# Fitting an antibody Fv to a charged patch on a bacterial methyltransferase

How does a binder cover a surface where acids, bases and hydrophobic side chains sit side by side? Polar groups give up water when buried and generally need partners in return, while their nonpolar neighbors need a close fit. That was the problem posed by this helix-and-loop site on a bacterial methylated-DNA-[protein]-cysteine S-methyltransferase DNA binding domain-containing protein. All structures and binding outcomes here were computed rather than measured.

Target sequence: MELTVEKKLKIDEIVVSIKWGEITQFGDIAEMVWGKRYCGSVVGKYLFSQRGREDYPWWRVVNRDNHPVASIEALSRLENEGHKMRNGRIVKEK

Starting Fv: VH: EVQLQESGPSLVKPSQTLSLTCSVTGDSVNFLYRSWIRKFPGNKLEYMGYIFFKDRTDYHPSLKSRISITRDTSKNQYYLQLNSVTTEDTATYYCARGNLDYWGQGTSVTVSS VL: DIVLTQSPATLSVTPGDSVSLSCRASQSVRKVLHWYQQKSHESPRLLIKYASTLVSGIPSRFSGSGSGTDFTLSINSVETEDFGMYFCQQDYGRPDTFGGGTKLEIK

Numbering is sequential along each chain and follows no antibody scheme. Binder residues carry VH or VL, and unlabeled residues belong to the target.

## The Lys19–Glu22 loop and its flanks

With VH p.Tyr33Gln/p.Asp101Leu and VL p.Arg94Asn, the binder was predicted to hold the target less firmly than the starting design, which remained the running best. VH Tyr33 had rested against Lys19 and hydrogen-bonded to Glu22, whereas glutamine turned to Ser17. VL Asn94 gave up the arginine's salt bridge to Glu22. These losses probably outweighed any relief from removing VH Asp101, an acid close to Glu13.

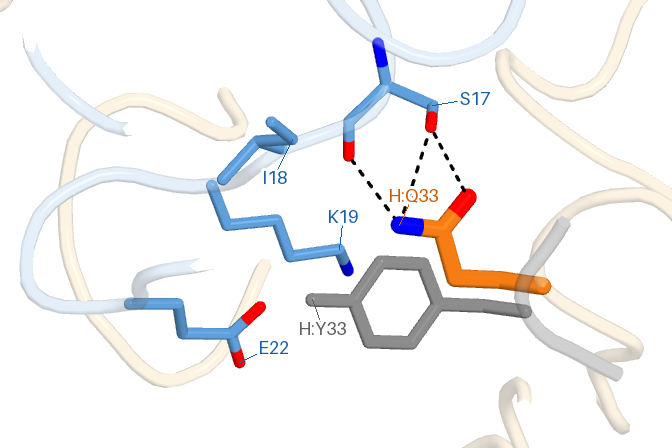
VH p.Tyr33Gln, with the old side chain gray, the new one orange, and target Ser17, Ile18, Lys19 and Glu22 blue. Only one of the repeated predictions is pictured each time, with dashes for its possible hydrogen bonds; the text goes by what most predictions agree on, which may be fewer bonds.

For VH p.Phe53Gly/p.Asp58Asn, the computed effect on binding was favorable, and this candidate became the running best. VH Phe53 had lain against Asp28, Glu31 and Met32; glycine only grazed Met32. VH position 58 had no lasting contact before or after. Meanwhile, VH Tyr33 gained packing with Ile18 and a hydrogen bond to the Lys19 backbone. Better seating, or less negative charge facing an acid-rich site, may have helped.

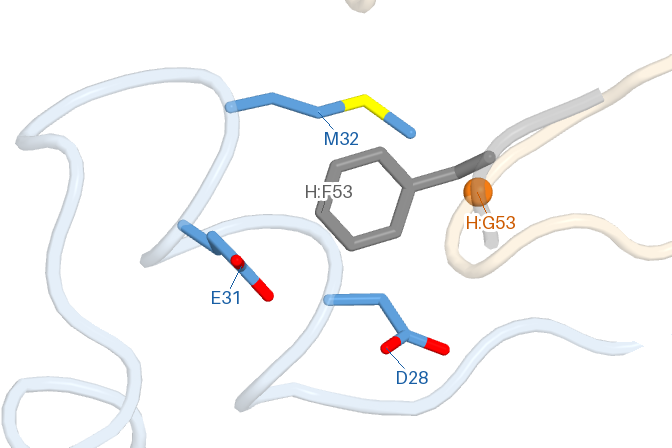
VH p.Phe53Gly beside target Asp28, Glu31 and Met32.

The binder bearing VL p.Thr53Gln/p.Tyr92Ser/p.Asp96Glu outperformed the running best in the predictions, and all three mutations were carried forward. VL Thr53 had scarcely reached Asp55, but the longer glutamine packed against it and formed a hydrogen bond, a plausible source of the gain. VL Glu96 preserved the salt bridge to Lys19, while VL Ser92 surrendered most of the tyrosine's contact with Trp20.

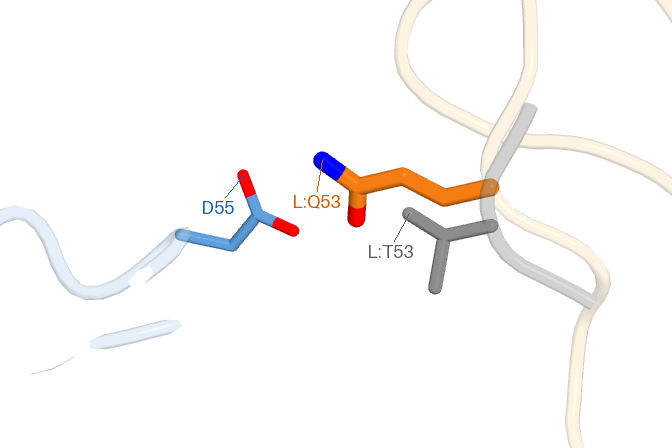
VL p.Thr53Gln beside target Asp55.

## CDR-H2 and its neighbors

Against the running best, VH p.Phe52Arg/p.Arg56Ser with VL p.Val32Leu lost on predicted binding. VH Arg52 traded packing against Thr24 and Met32 for a salt bridge to Glu22 and hydrogen bonds to Thr24 and the Ile23 backbone. However, VH Ser56 abandoned the old arginine's links to Glu22 and Ile23, so much of this merely replaced what had been removed. VL Leu32 stayed on Trp20, and VL Tyr50 lost its hydrogen bond to Arg60.

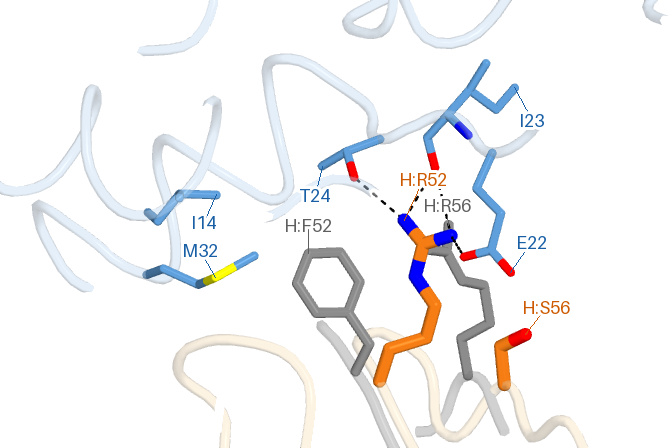
VH p.Phe52Arg/p.Arg56Ser near target Glu22, Ile23, Thr24 and Met32.

After VH p.Gly53Phe/p.Lys54Pro, modelled affinity was about level with the running best, which stayed in place. The restored ring covered Glu31 and Met32, and proline, like the lysine before it, only brushed Asp28. Elsewhere, VL Tyr50 gained contact with Trp20 as VL Arg94 lost a hydrogen bond to that residue's backbone.

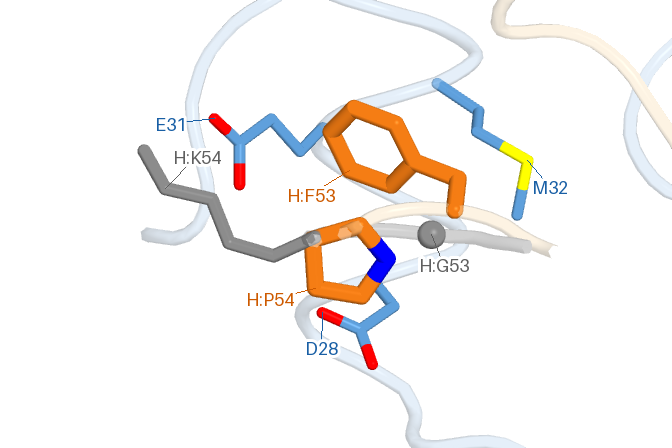
VH p.Gly53Phe/p.Lys54Pro near target Asp28, Glu31 and Met32.

The VH p.Tyr33Phe/p.Tyr50Phe variant was predicted to bind far more weakly than the running best. Both rings still lay against Lys19, but their hydrogen bonds to Glu22 vanished, as did the bond from VH position 33 to the Lys19 backbone. Only the hydroxyls had been removed, which suggested that Glu22 needed these donors when covered by the binder. Their individual shares remained unresolved.

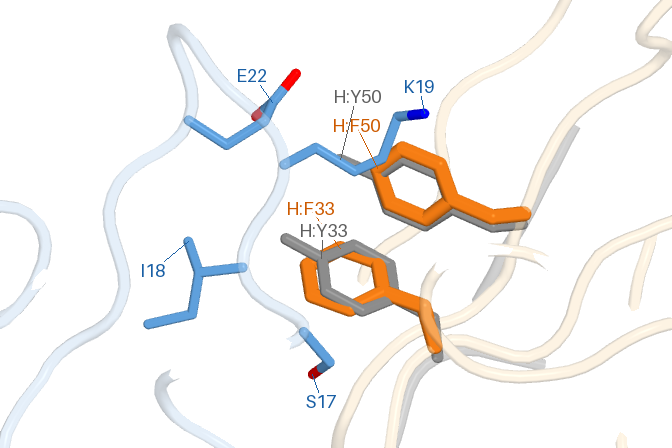
VH p.Tyr33Phe/p.Tyr50Phe around target Ile18, Lys19 and Glu22.

With VH p.Tyr50Ser and VL p.Lys49Tyr/p.Ser92Arg, the modelled binder held the target far less firmly. VH Ser50 engaged neither Lys19 nor Glu22, so a hydroxyl apparently needed the ring to carry it within reach. VL Tyr49 lost the lysine's faint contact with Val16, and VL Gln53 lost its hydrogen bond to Asp55. New packing between VL Arg92 and Trp20 did not rescue the candidate.

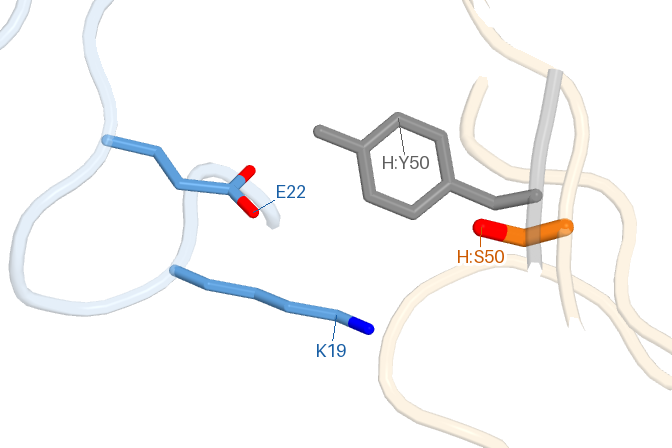
VH p.Tyr50Ser beside target Lys19 and Glu22.

The predicted effect of VH p.Phe52Gln/p.Gly53Phe/p.Lys54Pro was favorable, making this the new running best. VH Gln52 replaced nonpolar contact with Thr24 and Met32 by hydrogen bonds to Thr24 and the Ile23 backbone, while VH Phe53 spread across Asp28, Glu31 and Met32. Because the other two mutations had only tied on the same background, the comparison pointed to glutamine as the difference. Its amide probably suited these polar groups better than a ring did.

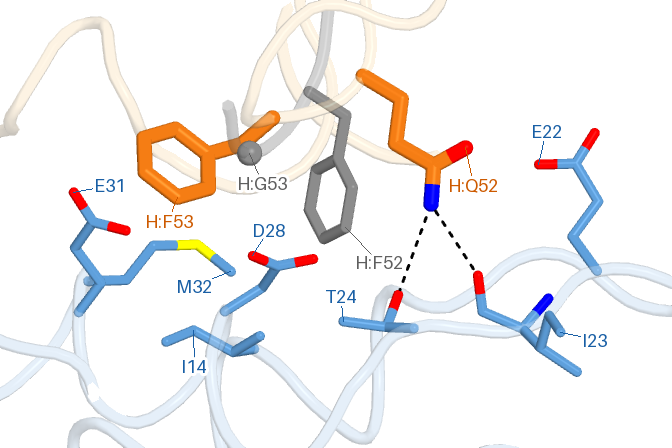
VH p.Phe52Gln/p.Gly53Phe near target Ile23, Thr24, Asp28, Glu31 and Met32.

## The aromatic side chains of VH

After VH p.Tyr33His/p.Tyr50Asp, the binder showed a large loss in computed affinity relative to the running best. VH His33 only skimmed Ser17 and Lys19. VH Asp50 formed a salt bridge to Lys19, but neither replacement hydrogen-bonded to Glu22. Pairing with the lysine seemed a poor exchange for the tyrosines' packing and their bonds to the glutamate.

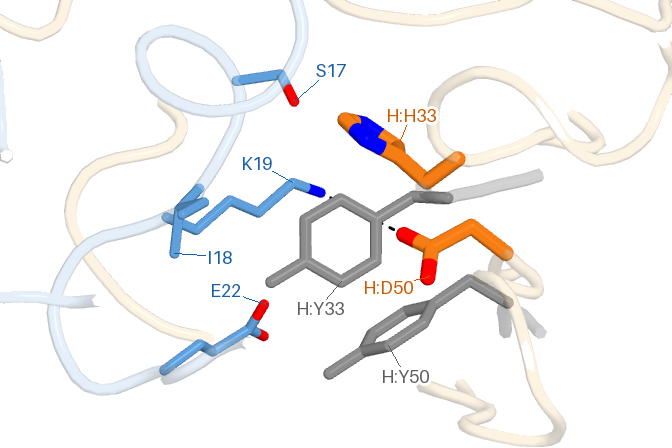
VH p.Tyr33His/p.Tyr50Asp around target Ser17, Lys19 and Glu22.

The candidate bearing VH p.Tyr33Phe/p.Phe53Asp was predicted to underperform the running best. VH Phe33 kept its packing but lost the hydrogen bonds to Glu22 and the Lys19 backbone, and the VL Arg94 salt bridge to Glu22 also went. VH Asp53 made no lasting contact, plausibly because a short acid was unwelcome beside Asp28 and Glu31.

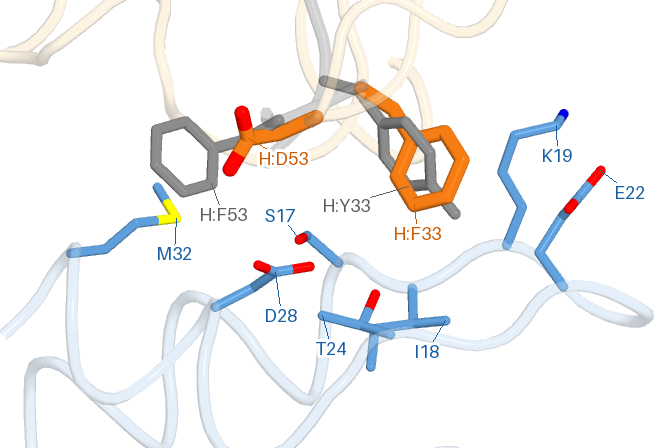
VH p.Tyr33Phe/p.Phe53Asp with target Lys19, Glu22, Asp28 and Met32.

Against the running best, VH p.Phe53Leu with VL p.Arg30Tyr/p.Ser92Tyr lost heavily on predicted binding. VH Leu53 kept Met32 but no longer covered Asp28 or Glu31. At Trp20, VL Tyr30 lost the arginine's packing while VL Tyr92 added some. These contacts did not readily explain so large a drop, especially as glycine had once been tolerated at VH position 53.

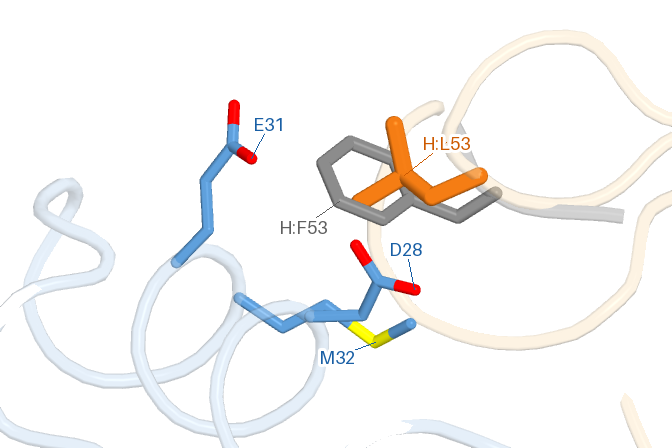
VH p.Phe53Leu beside target Asp28, Glu31 and Met32.

The variant combining VH p.Tyr50Phe with VL p.Arg30Ser/p.Arg94Tyr was computed to bind far more weakly than the running best. Glu22 lost its hydrogen bonds from VH positions 50 and 33, along with its salt bridge to VL position 94. VH Phe50 still pressed against it, probably shielding the charge from water without offering a donor. VL Ser30 also let go of Trp20.

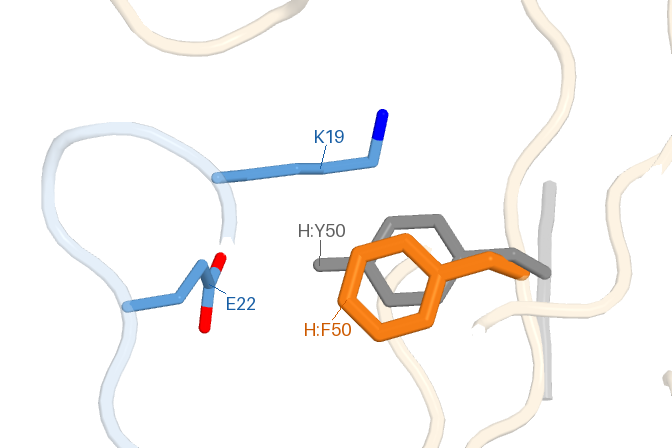
VH p.Tyr50Phe beside target Lys19 and Glu22.

With VH p.Tyr50Phe/p.Phe53Val and VL p.Tyr50Phe, the binder was expected to hold the target much less firmly. Again, removal of the VH Tyr50 hydroxyl coincided with VH Tyr33 losing its bond to Glu22, hinting that the tyrosines worked together. VH Val53 retained Asp28 and Met32 but missed Glu31, and VL Phe50 could not keep the hydrogen bond to Arg60.

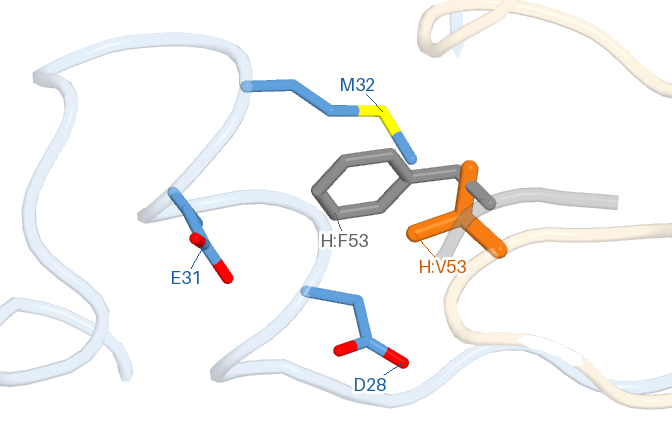
VH p.Phe53Val beside target Asp28, Glu31 and Met32.

## Polar contacts across both chains

For VL p.Gln53Thr/p.Arg94Asn, the modelled effect on binding was unfavorable. VL Thr53 fell back to a glancing contact with Asp55, and VL Asn94 lost the salt bridge to Glu22. The arginine had also sat near the like charge of Lys19, but relieving that repulsion apparently did not repay the combined losses.

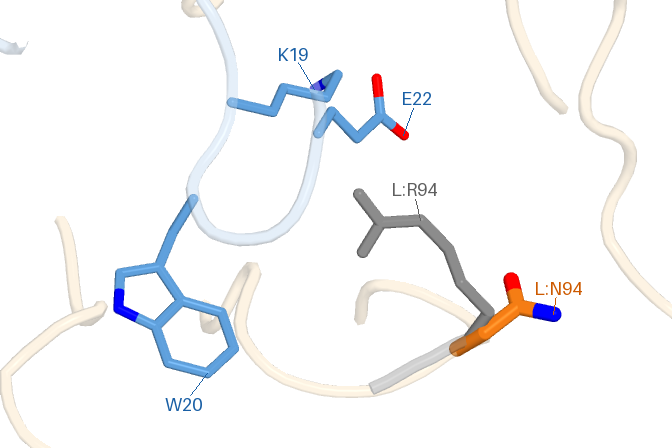
VL p.Arg94Asn near target Lys19, Trp20 and Glu22.

The binder bearing VH p.Tyr33Gln/p.Gln52Phe and VL p.Arg94Asn fell far below the running best in predicted binding. VH Gln33 again turned to Ser17, and VL Asn94 again left Glu22. VH Phe52 touched Met32 but could not reproduce the glutamine's hydrogen bonds to Ile23 and Thr24. A new bond from VH Asn58 to Glu22 seemed to offer little compensation.

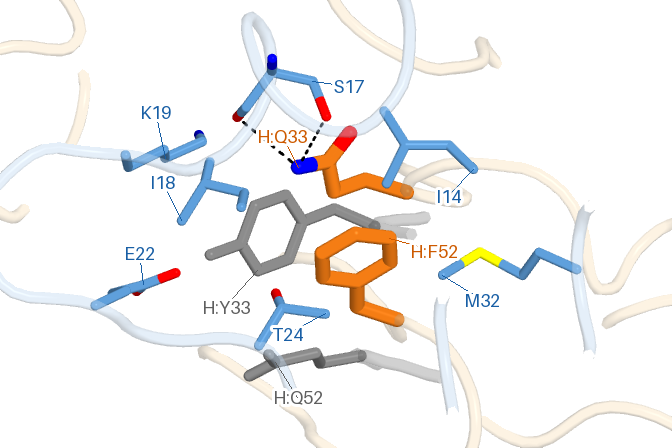
VH p.Tyr33Gln/p.Gln52Phe with target Ser17, Lys19, Glu22, Thr24 and Met32.

Against the running best, VH p.Tyr50Pro/p.Phe53Leu with VL p.Tyr50Gln was predicted to lose by a wide margin. The complex could not be modelled reliably, so the new contacts were unknown. On chemistry alone, proline could not supply the hydrogen bond that VH Tyr50 had given Glu22, and it may have distorted the backbone.

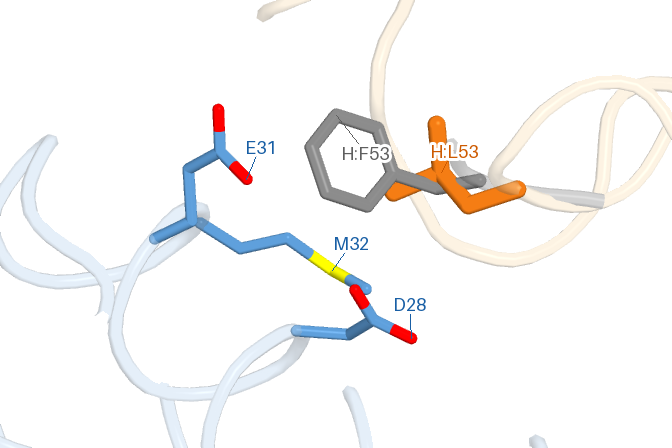
VH p.Phe53Leu drawn with target Asp28, Glu31 and Met32.

## From Asp55 to the Glu13 helix

After VH p.Pro54Gly and VL p.Gln53Thr/p.Ser92Tyr, predicted affinity fell relative to the running best. This time VL Thr53 kept both packing and hydrogen bonding with Asp55, and VL Tyr92 settled against Trp20, so the VL contacts offered no clear explanation. VH Gly54 lost a faint touch on Asp28, and VH Gln52 lost its bond to the Ile23 backbone. Exchanging rigid proline for flexible glycine may have loosened that loop.

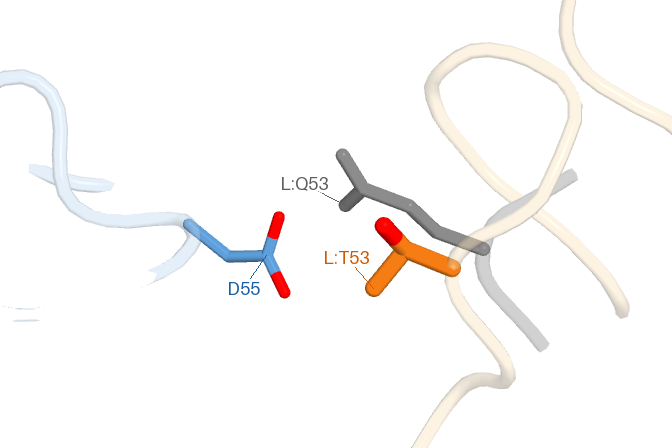
VL p.Gln53Thr beside target Asp55.

The VH p.Phe31Ile/p.Tyr50His variant was computed to bind far more weakly than the running best. VH Ile31 kept Ile14 and gained Met32 but left Glu13 and Ser17, while neighboring VH Leu32 gained Glu13 and lost Ser17, Ile18 and Thr24. VH His50 stayed against Lys19 without bonding to Glu22, probably because it was too short. Either mutation could have contributed.

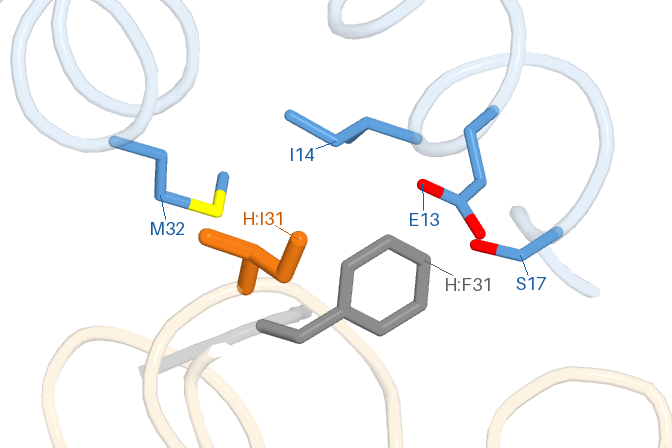
VH p.Phe31Ile near target Glu13, Ile14, Ser17 and Met32.

## The whole interface

The best design overall was the candidate that introduced VH Gln52. Relative to the start, it carried VH p.Phe52Gln/p.Lys54Pro/p.Asp58Asn and VL p.Thr53Gln/p.Tyr92Ser/p.Asp96Glu, with VH Phe53 having been removed and then restored. Its predicted binding was far better than that of the starting Fv, and its interface was modelled with confidence.

Final Fv: VH: EVQLQESGPSLVKPSQTLSLTCSVTGDSVNFLYRSWIRKFPGNKLEYMGYIQFPDRTNYHPSLKSRISITRDTSKNQYYLQLNSVTTEDTATYYCARGNLDYWGQGTSVTVSS VL: DIVLTQSPATLSVTPGDSVSLSCRASQSVRKVLHWYQQKSHESPRLLIKYASQLVSGIPSRFSGSGSGTDFTLSINSVETEDFGMYFCQQDSGRPETFGGGTKLEIK

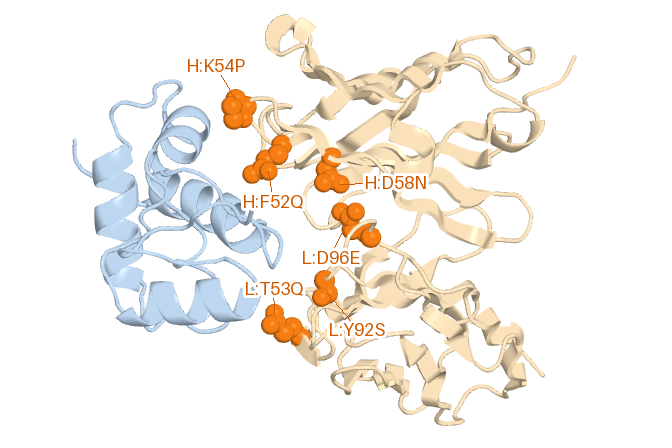
The final complex, with the target pale blue, the binder pale orange, and side chains that differ from the start as orange spheres.

Above all, the predictions favored a binder that satisfied Lys19 and Glu22 together. That meant tyrosines at VH positions 33 and 50, with rings against the lysine and hydroxyls reaching the glutamate. Around them, VL Asp91 and VL Glu96 paired with Lys19, while VH Arg56 and VL Arg94 paired with Glu22. Every candidate that replaced either tyrosine or either arginine lost, and those replacing VH Tyr50 always lost heavily, although none of these residues was mutated alone.

Beside that center, the predictions favored a neutral amide at VH position 52 for Thr24 and the Ile23 backbone, in a loop that also carried VH Phe53 and VH Pro54. Less direct evidence supported glutamine at VL position 53 for Asp55, and hydrophobic side chains at VH positions 31 and 32 over Ile14. The changes to avoid were removing or shortening the donors around Glu22, placing an acid opposite Asp28 and Glu31, and giving up established hydrogen bonds for a new salt bridge or extra packing.